# Editing an antibody against a YjgF family protein

The surface this antibody covers is mostly helical, with a few loop residues alongside, and it mixes charged side chains with small and hydrophobic ones. It belongs to a putative translation initiation inhibitor of the YjgF family, from Pseudomonadota. All structures and binding effects here are computed, not measured.

Target: MYLAGQIAEDTDQDITGQTREVLGHIDCLLKEANSNKAHLLSVQIYISDMIHFPGMNAVWDSWVAEDNTPPRATVEAKLANPACLVEIVVIAAQRS

Starting antibody Fv: VH: QVQLVESGGGLIQPGGSLRLSCAASGFTDGSGSMSWVRQAPGKGLEWVSVIFSSGTITYADSVKGRFTISRDNSKNTLYLQMNSLRAEDTAVYYCARLEIYSLAMAYWGQGTLVTVSS VL: QSALTQPPSASGSPGQSVTISCTGTSSDIGGYNIVSWYQQHPGKAPKLMIYEVSKRPSGVPDRFSGSKSGNTASLTVSGLQAEDEADYYCSSLDFRSYTYVFGGGTKLTVL

Backbone model:
Amino acid sequence: MYLAGQIAEDTDQDITGQTREVLGHIDCLLKEANSNKAHLLSVQIYISDMIHFPGMNAVWDSWVAEDNTPPRATVEAKLANPACLVEIVVIAAQRS
Amino acid sequence: QVQLVESGGGLIQPGGSLRLSCAASGFTDGSGSMSWVRQAPGKGLEWVSVIFSSGTITYADSVKGRFTISRDNSKNTLYLQMNSLRAEDTAVYYCARLEIYSLAMAYWGQGTLVTVSS
Amino acid sequence: QSALTQPPSASGSPGQSVTISCTGTSSDIGGYNIVSWYQQHPGKAPKLMIYEVSKRPSGVPDRFSGSKSGNTASLTVSGLQAEDEADYYCSSLDFRSYTYVFGGGTKLTVL
Repeated sequence: MYLAGQIAEDTDQDITGQTREVLGHIDCLLKEANSNKAHLLSVQIYISDMIHFPGMNAVWDSWVAEDNTPPRATVEAKLANPACLVEIVVIAAQRS
Repeated sequence: QVQLVESGGGLIQPGGSLRLSCAASGFTDGSGSMSWVRQAPGKGLEWVSVIFSSGTITYADSVKGRFTISRDNSKNTLYLQMNSLRAEDTAVYYCARLEIYSLAMAYWGQGTLVTVSS
Repeated sequence: QSALTQPPSASGSPGQSVTISCTGTSSDIGGYNIVSWYQQHPGKAPKLMIYEVSKRPSGVPDRFSGSKSGNTASLTVSGLQAEDEADYYCSSLDFRSYTYVFGGGTKLTVL
């Protein structure tokens, strides 16, 4: 299962707030698809500037499933909306 | 319904070792960043160590090299192995759990007392 | 690791407002919006009152509020009640060392 890239709606937040909102969106979408973060297969993270990496990573480290840490790549990229600091694309297994 | 219960505290001589445990129950998420925070008698809170859900671990400088944080997910239990204990390690040791999306210590146990004295 | 700076005490009469300051550095308080405040009554475990600078957990009354400017965070307790008499600690993650730091604590007295 492939999710569209997730971004925060409230872009007035700093990187920690935006990352939290994005991870919340991902949790909701996975649940709707009868899955959860323990079934993540691949994660791609785009941040608008590498200065954001420590803040994004701290929220990620607290959120990720204890018993299934997915492969993750993080790169700097110019995002479509300049106020977006982070975008996350995930691939997950569905439960059957 | 969520609960954290520390155990393993006691009286020990300087240079000794203790292992603290924190049993967690009632948590339904697949994430669990956990921390140890201590409080010497009559003093403020001092952070000791964290283990993030990712497995990343950090320590306060005052305990680095002497203390080891670990967890056993099959038992929902956090541990703190304390070696080379000193008088200044005397404190109530709290177990805390971070809220799933935040970096705040949202849940706390009632603490276990460690006394390091001759 | 350095402690965050808080006044050792604060006081107010019932119904008044009190503000407690917490000063750190650009790598902790001045970094990201990850400031937390904890209340501790004597003999009890700490309780989270504010997270992410200004947000309240469920069950914390709206008379507790938080803010931040530069390297200084503030906790404001309005409409003081006797039960607010406690010790208050601020905390943040230092993003350079990836370690937590607490303030020294403030004893709040309700007169």

H: and L: mark the antibody's heavy and light chains, and unprefixed residues belong to the target. Numbering is sequential along each chain. Each step edits the parent, the best design so far.

## Step 1: H:p.Gly30His

Predicted binding after H:p.Gly30His: unchanged, tentatively. Histidine keeps the backbone hydrogen bond with Glu66 and adds contact with Ala38 and Ala65, to no evident benefit. Glycine stays.

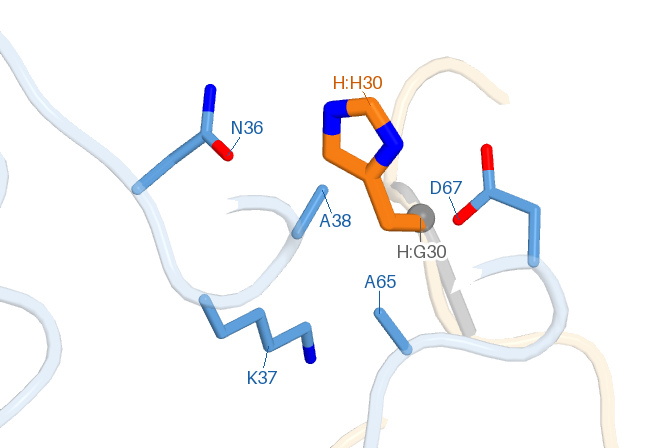
H:p.Gly30His near Lys37, Ala38 and Ala65, with the old residue gray, the new orange and the target's blue. In every panel, a dashed line is a polar contact in that particular model; the description keeps to bonds found in a majority of the models.

## Step 2: H:p.Leu103Phe and L:p.Tyr98Trp

Relative to the parent, H:p.Leu103Phe with L:p.Tyr98Trp makes the predicted interaction much weaker. Both original residues rest against Ala58, and L:Tyr98 hydrogen-bonds to Asp61. The variant cannot be placed reliably, perhaps because the larger side chains crowd this helix.

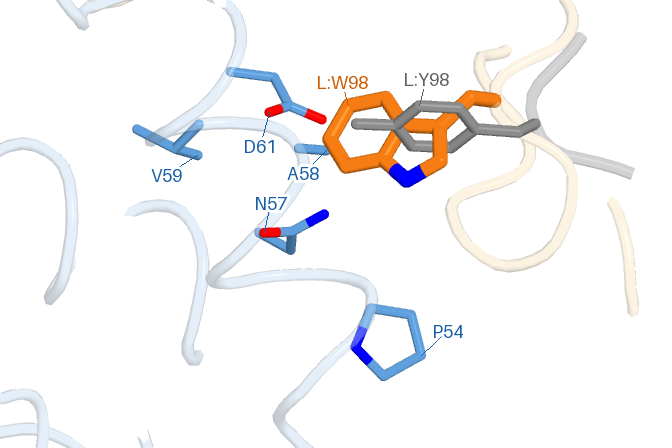
L:p.Tyr98Trp laid onto the parent's pose, near Ala58 and Asp61.

## Step 3: H:p.Phe52Arg and H:p.Ser54Arg

My read on H:p.Phe52Arg with H:p.Ser54Arg: probably a large loss in predicted affinity. H:Phe52 lies against Asp61 and Ser62, while H:Ser54 hydrogen-bonds to Asp61. Arginines might seem suited to an aspartate, but no dependable pose emerges. Fit may matter more than charge here.

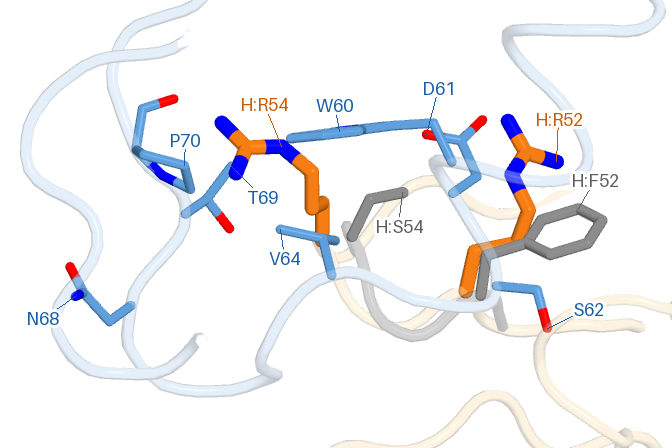
H:p.Phe52Arg and H:p.Ser54Arg laid onto the parent's pose, near Asp61 and Ser62.

## Step 4: L:p.Tyr98Arg

Versus the parent, L:p.Tyr98Arg is predicted to bind far worse. The model finds no convincing arrangement. Arginine could pair with Asp61, but presumably cannot replace the ring's fit against Ala58.

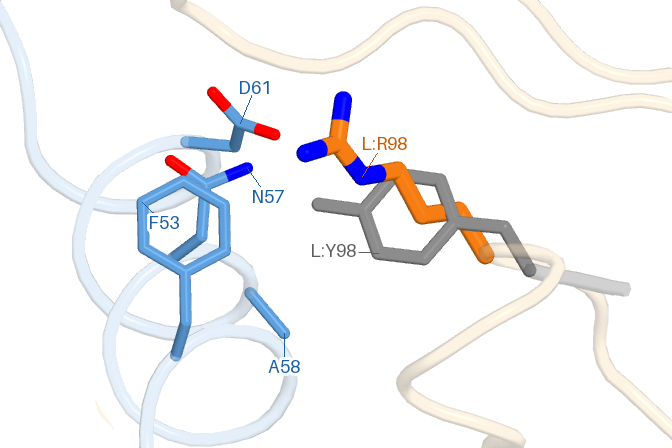
L:p.Tyr98Arg laid onto the parent's pose, near Asn57, Ala58 and Asp61.

## Step 5: H:p.Tyr101Leu

Predicted binding after H:p.Tyr101Leu: improved, tentatively. Leucine keeps tyrosine's packing against Arg20, Leu23 and Trp63, gives up Gly24 and Asp27, and gains a backbone hydrogen bond to Arg20. A compact hydrophobic side chain may suit this patch better.

Elsewhere, H:Ser53 and H:Asn73 gain hydrogen bonds while H:Gly30 and H:Ser31 lose some, so the benefit need not be purely local. The edit is carried forward.

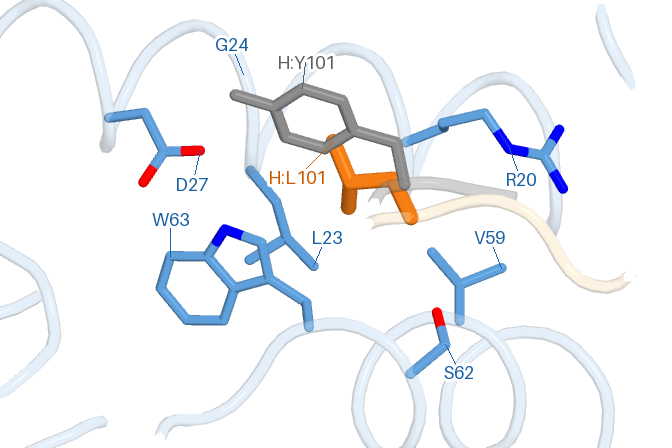
H:p.Tyr101Leu among Arg20, Leu23, Asp27 and Trp63.

## Step 6: H:p.Ser31Leu and L:p.Phe95Met

Relative to the parent, H:p.Ser31Leu with L:p.Phe95Met makes the predicted interaction stronger. H:Ser31 has no stable partner, whereas the backbone of H:Leu31 hydrogen-bonds to Glu66. Flexible methionine extends phenylalanine's contact with Pro54 to Gly55 and Ala58, though L:Tyr32 and H:Ser53 shed some contacts. Either edit could be responsible, and both join the parent.

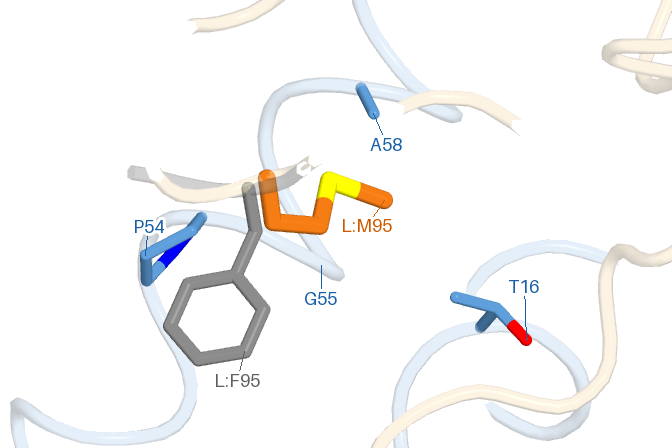
L:p.Phe95Met beside Pro54, Gly55 and Ala58.

## Step 7: L:p.Glu52Leu

My read on L:p.Glu52Leu: probably a steep drop in predicted affinity. Leucine still touches Arg20 but cannot form glutamate's salt bridge, the likeliest cause. H:Leu101 also loses contact with Leu23.

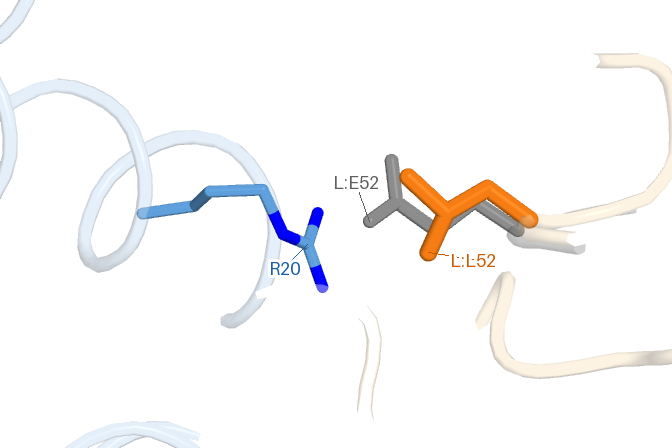
L:p.Glu52Leu beside Arg20.

## Step 8: H:p.Leu31Arg and H:p.Phe52Lys

Versus the parent, H:p.Leu31Arg with H:p.Phe52Lys is expected to bind far worse. The ring that covers Asp61 and Ser62 is gone, and no trustworthy pose shows whether the backbone bond to Glu66 survives. As in step 3, losing H:Phe52 is a suspect, but it is not tested alone.

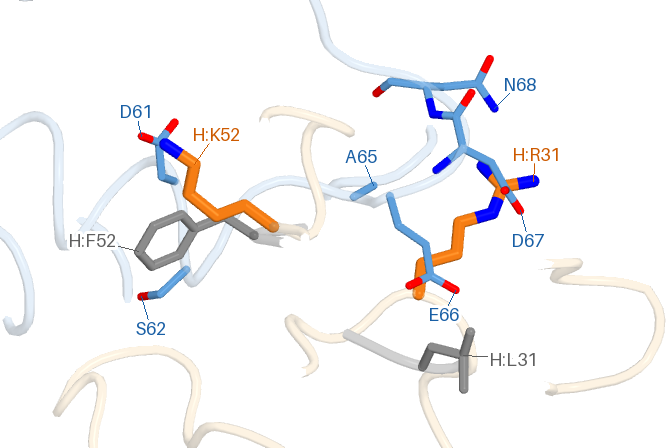
H:p.Leu31Arg and H:p.Phe52Lys laid onto the parent's pose, near Asp61, Ser62 and Glu66.

## Step 9: H:p.Gly30Ser

Predicted binding after H:p.Gly30Ser: apparently unchanged. Glycine now only grazes Glu66, while serine leans on it and forms a hydrogen bond. That bond may merely replace one to water. Glycine stays.

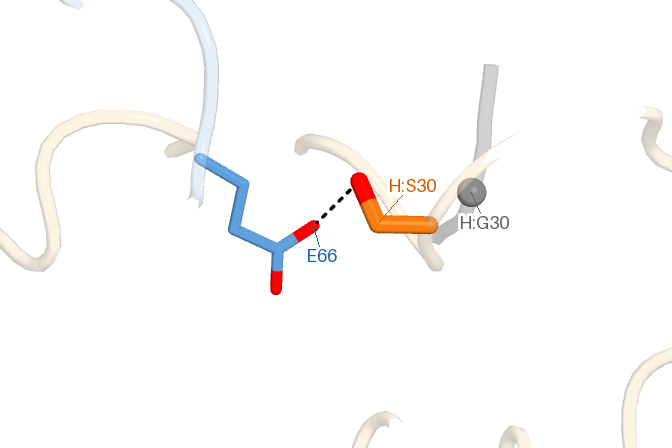
H:p.Gly30Ser beside Glu66.

## Step 10: L:p.Tyr32Leu

Relative to the parent, L:p.Tyr32Leu makes the modelled interaction much weaker. Tyrosine spans Ile15, Thr16 and Gly55, and leucine no longer reaches Ile15. The same substitution helps in step 5, but this site seems to need the ring's reach.

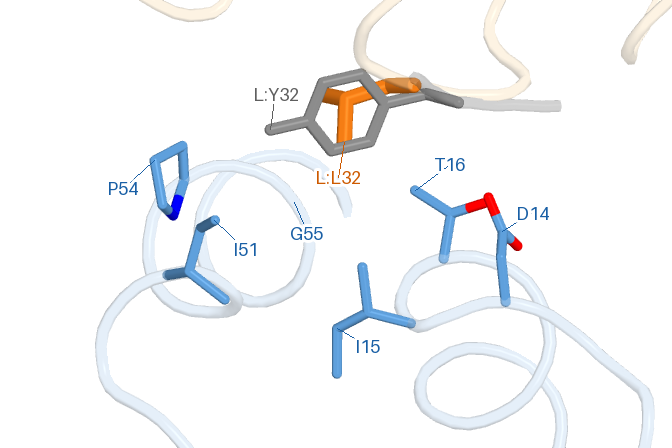
L:p.Tyr32Leu near Ile15, Thr16 and Gly55.

## Step 11: H:p.Ser54Thr and L:p.Tyr98Ile

My read on H:p.Ser54Thr with L:p.Tyr98Ile: probably a loss in predicted affinity. Threonine still hydrogen-bonds to Asp61 and adds contact with Val64, but the backbone-to-backbone bond disappears. Isoleucine loses tyrosine's hold on Ala58 and Asp61 and just brushes Pro54. Either change could carry the cost.

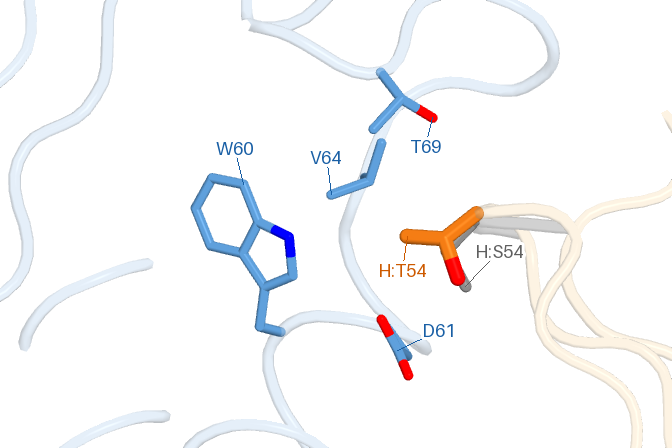
H:p.Ser54Thr beside Asp61 and Val64.

## Step 12: L:p.Asn33Lys

Versus the parent, L:p.Asn33Lys is predicted to bind much worse. Asparagine sits against Asp14 and hydrogen-bonds to it through the backbone. Lysine, despite its complementary charge, finds no lasting contact. Neighbouring L:Tyr32 also loses Ile15 and Thr16, suggesting that the loop is unseated.

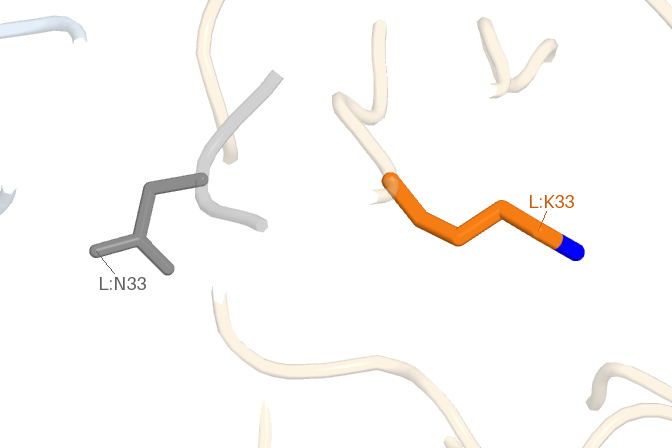
L:p.Asn33Lys, with the parent laid onto the variant's pose.

## Step 13: H:p.Ser54Lys

Predicted binding after H:p.Ser54Lys: sharply reduced. The antibody adopts a different pose, with lysine meeting Ser48, Asp49 and Glu76 instead of Asp61. A long side chain probably does not fit where serine approaches Asp61 so closely.

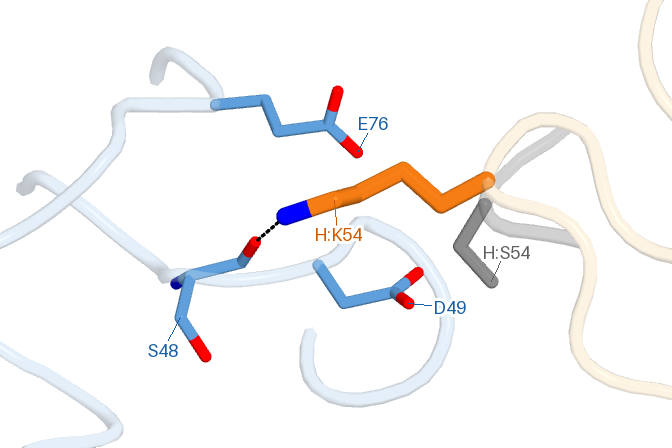
H:p.Ser54Lys near Ser48, Asp49 and Glu76, with the parent laid onto the variant's pose.

## Step 14: L:p.Met95Asn

Relative to the parent, L:p.Met95Asn makes the computed interaction far weaker. Methionine covers Pro54, Gly55 and Ala58, while the shorter, polar asparagine only skims Pro54. New contacts from L:Tyr32 and H:Leu103 do not compensate, suggesting that this patch needs nonpolar cover.

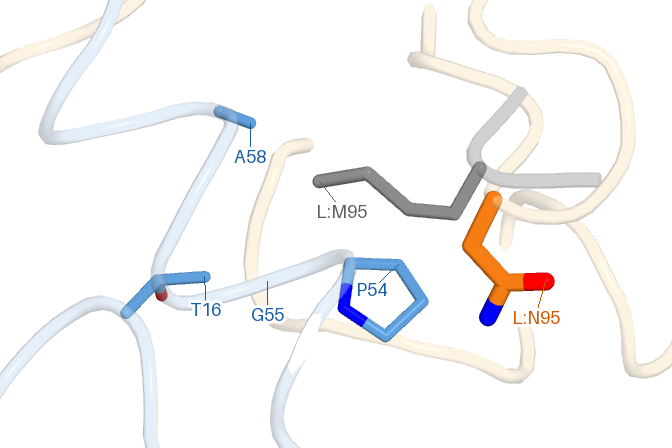
L:p.Met95Asn near Pro54, Gly55 and Ala58.

## Step 15: L:p.Tyr98Arg

My read on L:p.Tyr98Arg in the current parent: probably a large loss in predicted affinity. As in step 4, removing the tyrosine that engages Ala58 and Asp61 leaves no reliable pose. The intervening edits do not rescue this substitution.

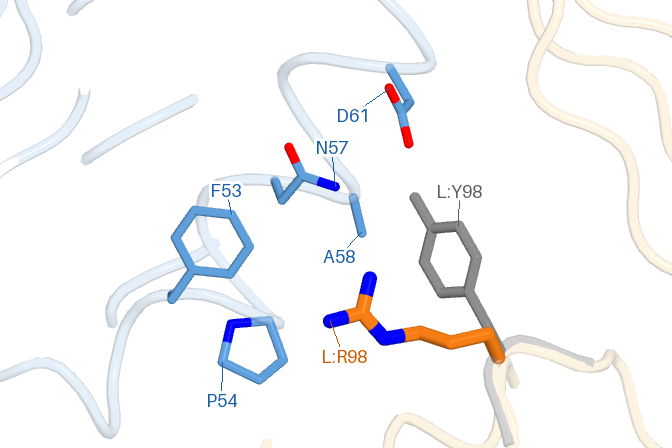
L:p.Tyr98Arg laid onto the parent's pose, near Pro54, Ala58 and Asp61.

## Step 16: H:p.Ile100Pro

Versus the parent, H:p.Ile100Pro is predicted to bind better. Isoleucine makes glancing contact with Lys37, Ser62 and Trp63, and proline with just Lys37 and Ser62, which explains little. Next door, however, H:Leu101 gains a backbone hydrogen bond to Ser62. Proline restricts the backbone and may hold the loop in a favorable shape. The edit is kept.

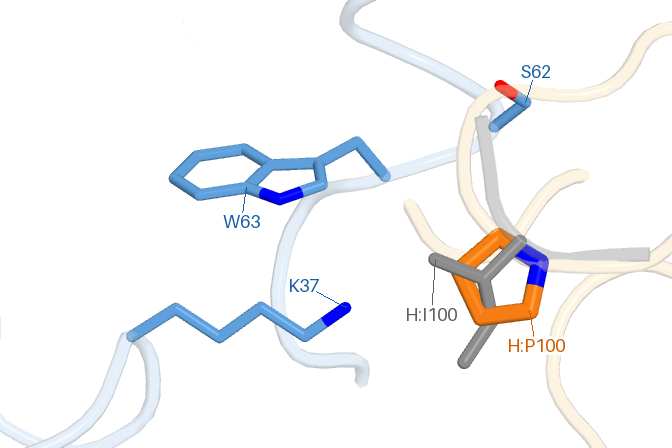
H:p.Ile100Pro near Lys37, Ser62 and Trp63.

## Step 17: H:p.Gly30Ala and L:p.Leu93Tyr

Predicted binding after H:p.Gly30Ala with L:p.Leu93Tyr: unchanged, tentatively. Faint contacts become firmer, alanine's with Glu66 and tyrosine's with Ala58. Meanwhile H:Asn73 loses Glu66 and Asp67, and L:Tyr32 loses Gly55, so gains and losses may cancel. Neither edit is kept.

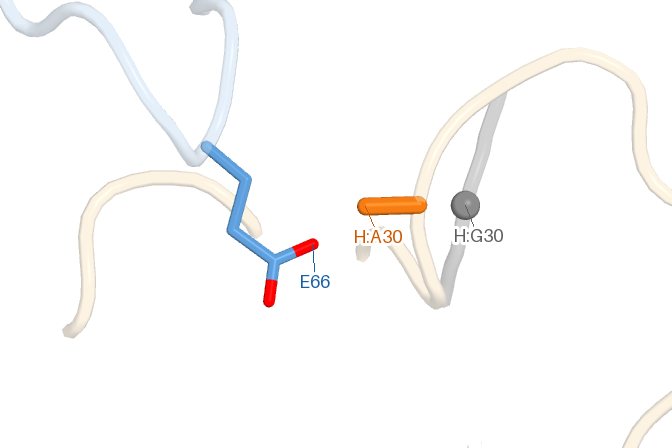
H:p.Gly30Ala beside Glu66.

## Step 18: H:p.Leu31Gly and L:p.Ile34Tyr

Relative to the parent, H:p.Leu31Gly with L:p.Ile34Tyr makes the predicted interaction much weaker. In the parent, the H:Leu31 backbone bonds to Glu66 and L:Ile34 rests on Thr16. Glycine could loosen its loop, or tyrosine could crowd Thr16, but the variant's placement is too uncertain to tell.

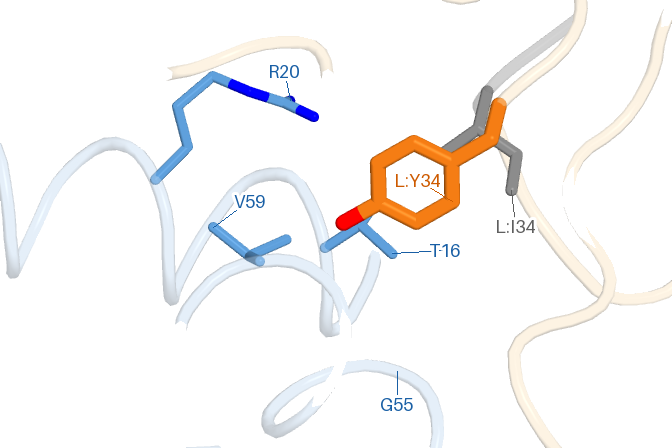
L:p.Ile34Tyr laid onto the parent's pose, near Thr16 and Arg20.

## What this target wants from a binder

The best design comes from step 16 and carries H:p.Ser31Leu, H:p.Ile100Pro, H:p.Tyr101Leu and L:p.Phe95Met. It is predicted to bind far better than the starting antibody, with a confidently modelled interface.

Final design: VH: QVQLVESGGGLIQPGGSLRLSCAASGFTDGLGSMSWVRQAPGKGLEWVSVIFSSGTITYADSVKGRFTISRDNSKNTLYLQMNSLRAEDTAVYYCARLEPLSLAMAYWGQGTLVTVSS VL: QSALTQPPSASGSPGQSVTISCTGTSSDIGGYNIVSWYQQHPGKAPKLMIYEVSKRPSGVPDRFSGSKSGNTASLTVSGLQAEDEADYYCSSLDMRSYTYVFGGGTKLTVL

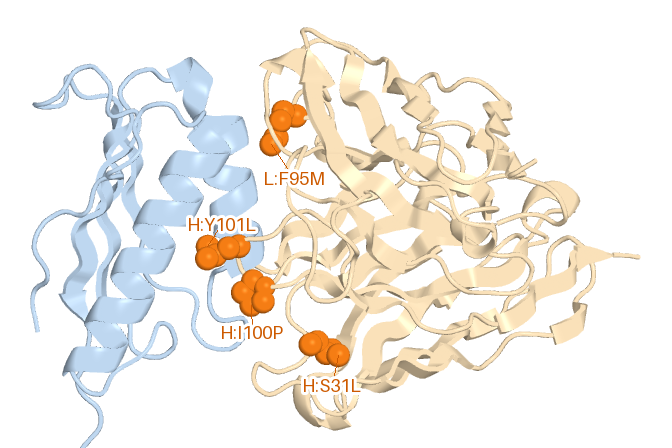
The final complex, with the target pale blue, the antibody pale orange and side chains that differ from the start as orange spheres.

Around Arg20, the predictions favor an acidic partner, L:Glu52, and a compact hydrophobic residue, H:Leu101, that also reaches Leu23 and Trp63, with H:Pro100 beside it. Over Pro54, Gly55 and Ala58 they favor a nonpolar side chain such as L:Met95. Tyrosine is preferred at L:Tyr32, which spans Ile15 to Gly55, and at L:Tyr98, which combines packing on Ala58 with a hydrogen bond to Asp61.

At the target's aspartates, the predictions favor small, neutral, polar residues whose backbones can bond: H:Ser54 at Asp61, alongside the ring of H:Phe52, and L:Asn33 at Asp14. Glu66 is held by the backbones of H:Leu31 and H:Gly32 and by a salt bridge from framework residue H:Arg71, which no step edits.

The predictions argue against adding lysine or arginine simply because an acidic residue is near, removing the salt bridge to Arg20, or trading those light-chain tyrosines for smaller aliphatic residues. Extra contacts from replacing H:Gly30 bring no clear predicted gain.